# Designing a minibinder for xanthine phosphoribosyltransferase

Target, bacterial xanthine phosphoribosyltransferase: MDELKRRILTEGQGLAGGILKVDSFLNHQLDPELTVSIGRELHKAFQEQGVKTASKIVTAEVSGIAPALATGLFYKVPVVFARKKLPITMSGKTYSTKIISPTKKDLSDLIISSQYLNQSDKVILIDDFLSTGKTLQSLINLVREAGATLLGVGCVIEKVFEGGRERLKDLDIPVISLARITAINAGKIELGA

Starting binder: DEEEYIEFVFRIFADVIDYLRDGYSDDDFDDDDERALRQLAEMRDYFENNPEALRRFLREMLQ

All structures and effects of sequence changes here are inferred from computed predictions, not measured.

## Helices 1 and 2 and their connecting loop

Binder L20 rests against target I65 and F81, Y24 hydrogen-bonds to target E61, and R35 touches target H28. Does L20T/Y24P/R35K make the association less stable?

Yes, the predicted association is far less stable, so the starting design remains the baseline. K35 still reaches H28, but T20 loses both hydrophobic contacts and P24 trades E61 for target K85. Either loss could contribute.

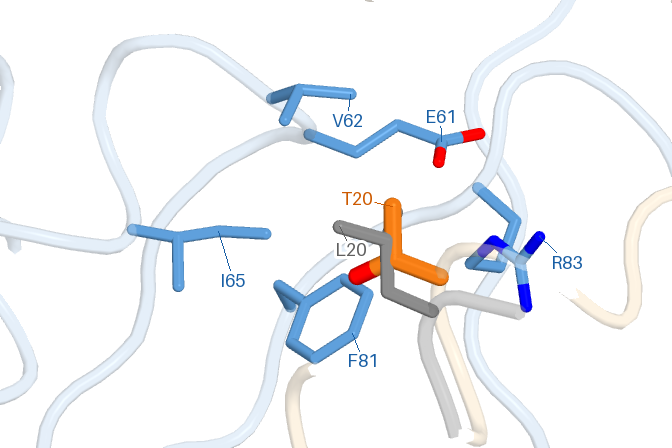
L20T near target I65 and F81, with the old side chain gray, the new one orange and target residues blue. Dashes in these pictures mark polar contacts in a single prediction; the text counts only contacts that most of the models share.

Binder D32 grazes target V62, while Y46 lies against target P32 and hydrogen-bonds to target E33. Would I regret ordering D32L/Y46M?

Probably; predicted binding gets much worse. Methionine lacks tyrosine's ring and hydroxyl, but the binder cannot be placed reliably, so contacts offer no explanation.

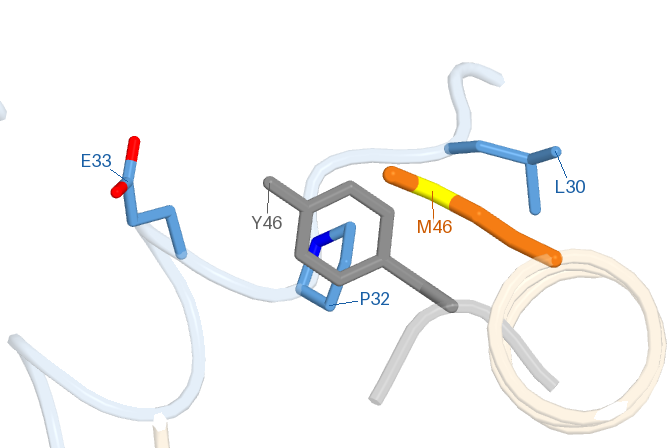
Y46M near target P32 and E33.

Binder R35 touches target H28, and F47 covers target P32, E33 and V36. Could R35F/F47E give a tighter hold?

No, the modelled hold is much looser. F35 meets target N27, E47 finds no lasting partner, and the binder shifts. Putting a charge on a largely hydrophobic patch may be costly.

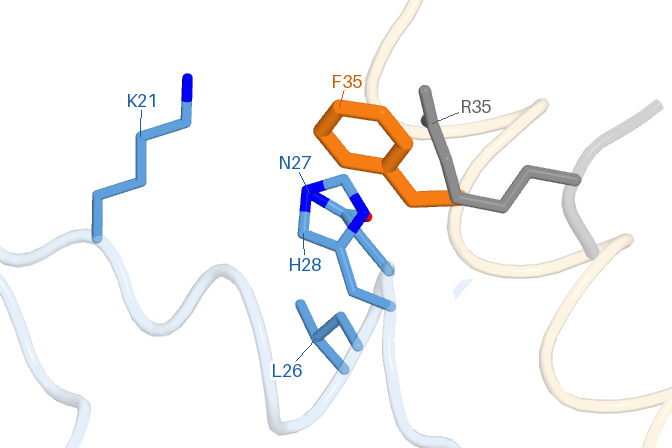
R35F near target N27 and H28.

Binder L20 spans target I65 and F81, with R35 against target H28. Should L20V/R35H bind worse than the baseline?

Yes, it is expected to bind far worse. H35 adds hydrogen bonds to the target backbone at N27 and H28, but V20 loses I65, and binder I12 loses target L73. Valine may be too short here.

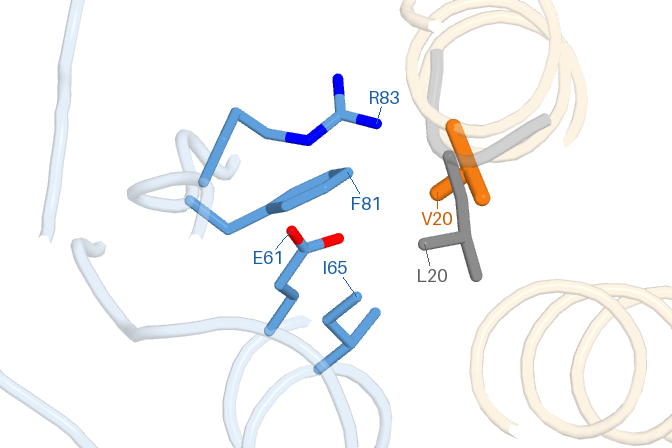
L20V near target I65 and F81.

## The faces of helices 1 and 3

Binder Y19 contacts target F81, R83 and Y116. On helix 3, F57 covers target V36, S37, R40 and F74, and E60 forms a salt bridge with R40. Does Y19Q/F57L/E60D destabilize the association?

No, the predicted association becomes more stable, and this design becomes the baseline. Q19 keeps F81, L57 touches target E33 and V36, and D60 loses the salt bridge. Binder G23 gains a backbone hydrogen bond with target I88, and binder L58 meets target F74. Smaller side chains may let their neighbors settle closer, though no single replacement can be credited.

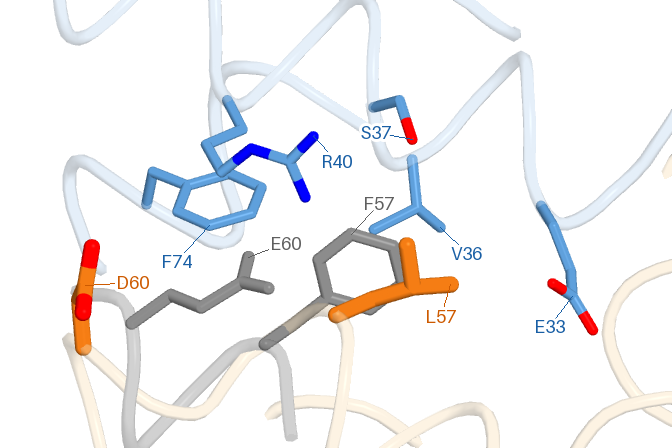
F57L/E60D near target V36, R40 and F74.

Binder Y5 touches target K76 and hydrogen-bonds to the backbone of target L73, while Q19 rests on target F81. Is Y5L/Q19R an order I would regret?

Probably, since computed binding worsens. R19 gains target Y116 and a hydrogen bond to the backbone of target V79, but L5 only brushes K76. Losing tyrosine's reach and hydroxyl may outweigh those gains.

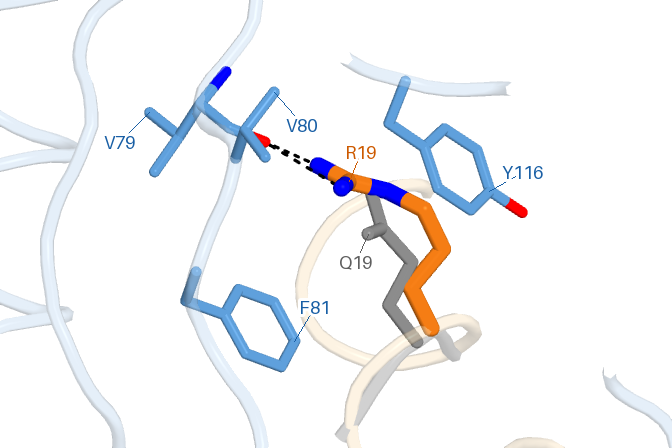
Q19R near target V79, F81 and Y116.

Binder Y5 engages target L73 and K76, L40 on helix 2 contacts target I65 and A66, and L57 contacts target E33 and V36. Could Y5F/L40P/L57P tighten the hold?

No, the predicted hold is far looser. F5 keeps K76 without the hydrogen bond, P40 hardly reaches the target, and P57 meets target V36 and R40. Proline lacks a backbone NH, so it probably strains both helices 2 and 3.

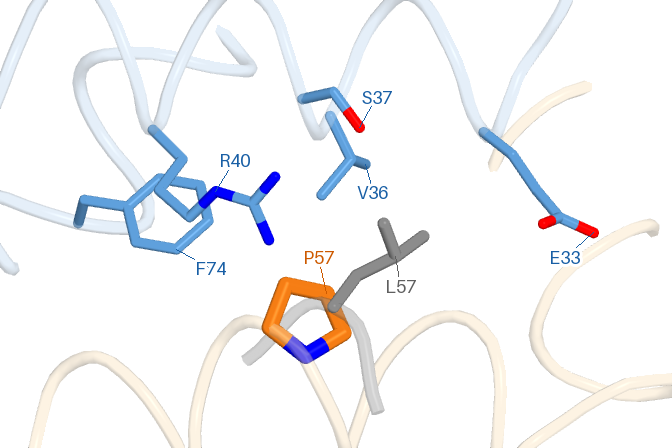
L57P near target V36 and R40.

## Around target H28, E61 and F81

In the binder's loop, Y24 hydrogen-bonds to target E61 and leans on target R83. Binder R35 now only skims target N27 and H28. Should Y24R/R35A bind worse than the baseline?

No, predicted binding is about the same, and the baseline stays. R24 forms a salt bridge with E61 but approaches the positive R83, effects that may cancel. A35 has no stable contact, suggesting that R35 contributes little here.

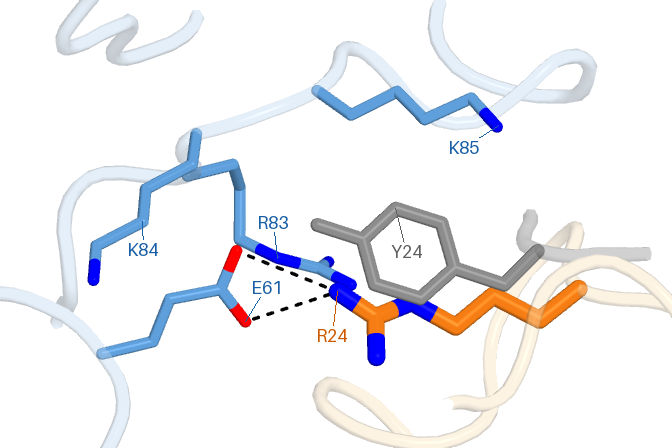
Y24R near target E61 and R83.

Binder F8 lies against target K76 and V77, and Q19 against target F81. Does F8H/Q19A make the association less stable?

Yes, modelled stability falls. A19 retains F81, but H8 loses V77, and binder M61 loses K76. The more polar histidine may suit this patch poorly.

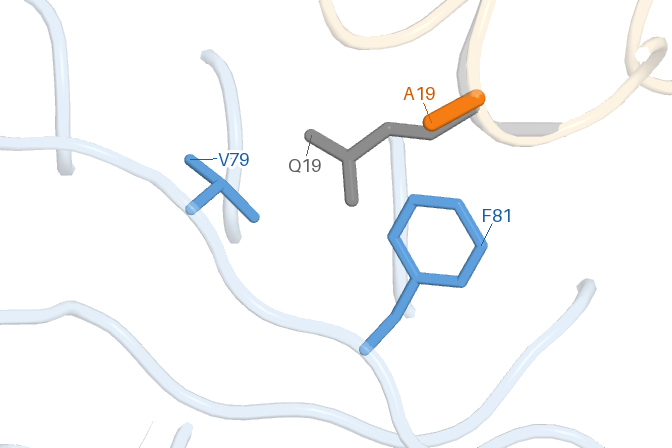
Q19A near target V79 and F81.

Binder Q19 touches target F81, while Q39 touches target L30 and hydrogen-bonds to the target backbone at N27 and H28. Would I regret ordering Q19Y/Q39E?

Not really; predicted binding is essentially unchanged, and neither replacement is kept. Y19 regains packing against target R83 and Y116. E39 keeps L30, but its carboxylate cannot donate hydrogen bonds. Gain and loss may balance, or both may matter little.

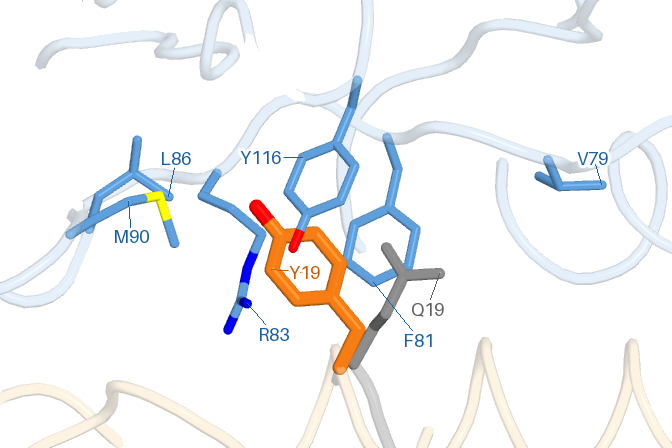
Q19Y near target F81, R83 and Y116.

On helix 2, binder D33 sits near the similarly negative target E61, and binder A36 touches target V62. Could D33E/A36M give a tighter hold?

Yes, the computed hold is tighter, and both replacements join the baseline. Binder E33 remains near E61, while M36 reaches target V62 and I65 as binder L40 draws away from I65. Methionine's longer nonpolar chain plausibly fills this space better, though it is not tested alone.

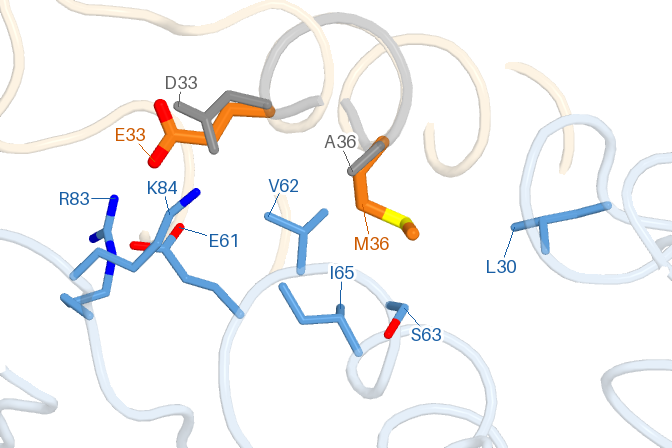
D33E/A36M near target E61, V62 and I65.

## The target's I65 patch and its surroundings

Binder F8 contacts target K76 and V77, L20 spans target I65 and F81, and L40 grazes target I65 and L69. Should F8Y/L20V/L40M bind worse than the baseline?

Yes, the prediction is far worse. M40 reaches I65, but V20 loses it and Y8 has no persistent contact. Poorer packing along helix 1 is a likely cause.

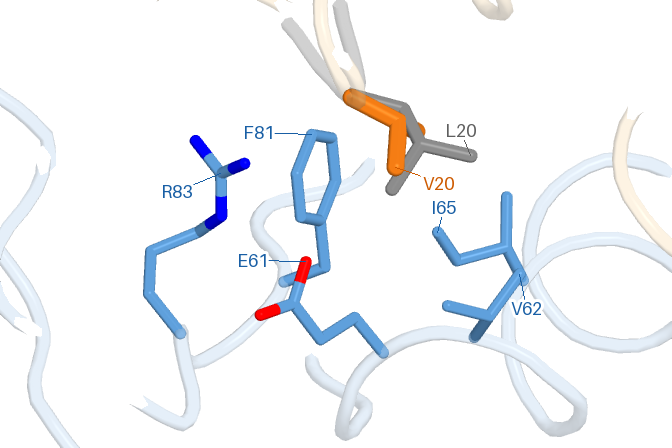
L20V beside target I65, F81 and R83.

Binder L20 touches target I65 and F81, Y24 touches target R83, and L58 touches target F74. Does L20F/Y24R/L58F destabilize the association?

Yes, the predicted association is less stable. F20 adds target V62 but loses a backbone hydrogen bond to R83, R24 brings like charge near R83, and F58 disengages. Binder I12 also loses target L69 and L73, so the bulkier rings may disturb the fit.

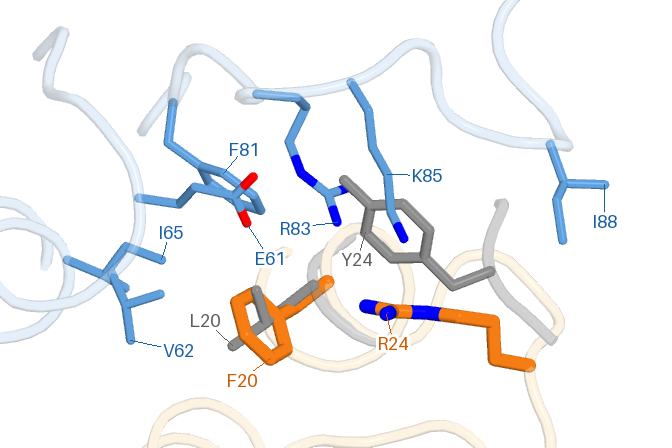
L20F/Y24R near target V62, I65, F81 and R83.

Binder Y24 leans on target R83, and F47 covers target P32, E33 and V36. Would I regret ordering Y24R/F47Y?

No, predicted binding improves, making this the baseline. R24 touches target I88 despite its closeness to R83, and Y47 keeps only V36. Binder F8 gains target L73, and binder I12 gains target G72 and V79. Helix 1 may sit better, but other contacts are lost and neither replacement is isolated.

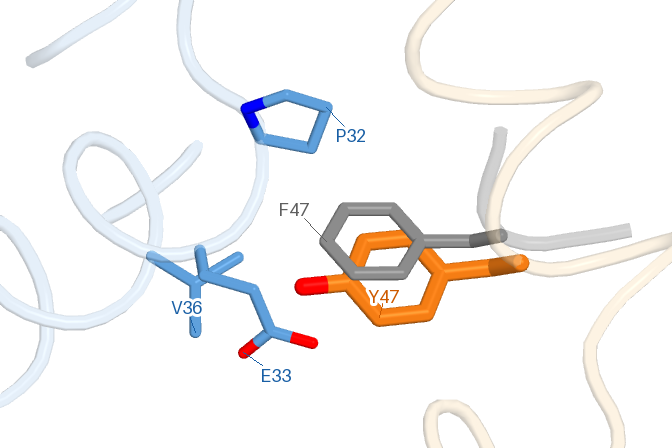
F47Y near target P32, E33 and V36.

Binder L20 bridges target I65 and F81, while R24 rests against target I88. Could L20V/R24K tighten the hold?

No, the modelled hold is much looser. V20 loses I65, K24 has no regular partner, and binder D22 loses target P87 and I88. Both the shortened side chain at 20 and the loosened loop may contribute.

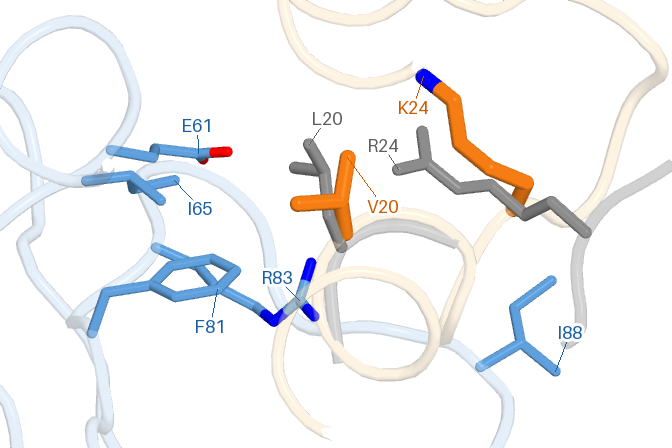
L20V/R24K near target I65, F81 and I88.

## The whole interface

The best design carries Y19Q/Y24R/D33E/A36M/F47Y/F57L/E60D. It is predicted to bind far better than the start, with a confidently modelled interface.

Final binder: DEEEYIEFVFRIFADVIDQLRDGRSDDDFDDDEERMLRQLAEMRDYYENNPEALRRLLRDMLQ

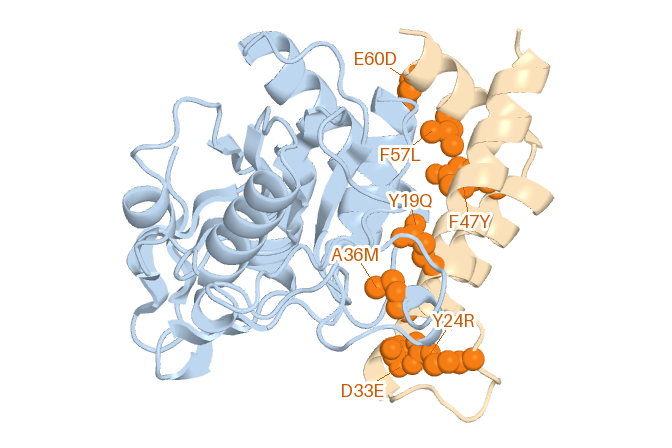
The final complex, with the target pale blue, the binder pale orange and side chains that differ from the start as orange spheres.

The predictions favor a hydrophobic helix 1 face, with binder F8, V9, I12, F13 and V16 along target L69, L73 and V79. Leucine appears best at binder position 20, between target I65 and F81: every trial replacing it fares worse, although each includes other changes.

Along helix 2, the favored design has methionine at 36 against target V62 and I65, and aromatic rings at 46 and 47 against target P32 and V36. Polar contacts complete the interface: binder D22 hydrogen-bonds to target I88 and T89, and binder E33, R56 and D60 pair with target R83, E33 and R40, respectively. Binder position 19 appears to accept glutamine or tyrosine, and 24 tyrosine or arginine.

Judging from combined replacements, the predictions argue against short side chains at binder position 20, polar rings at 8, losing tyrosine at 5 or 46, a negative charge at 47, and proline inside the helices.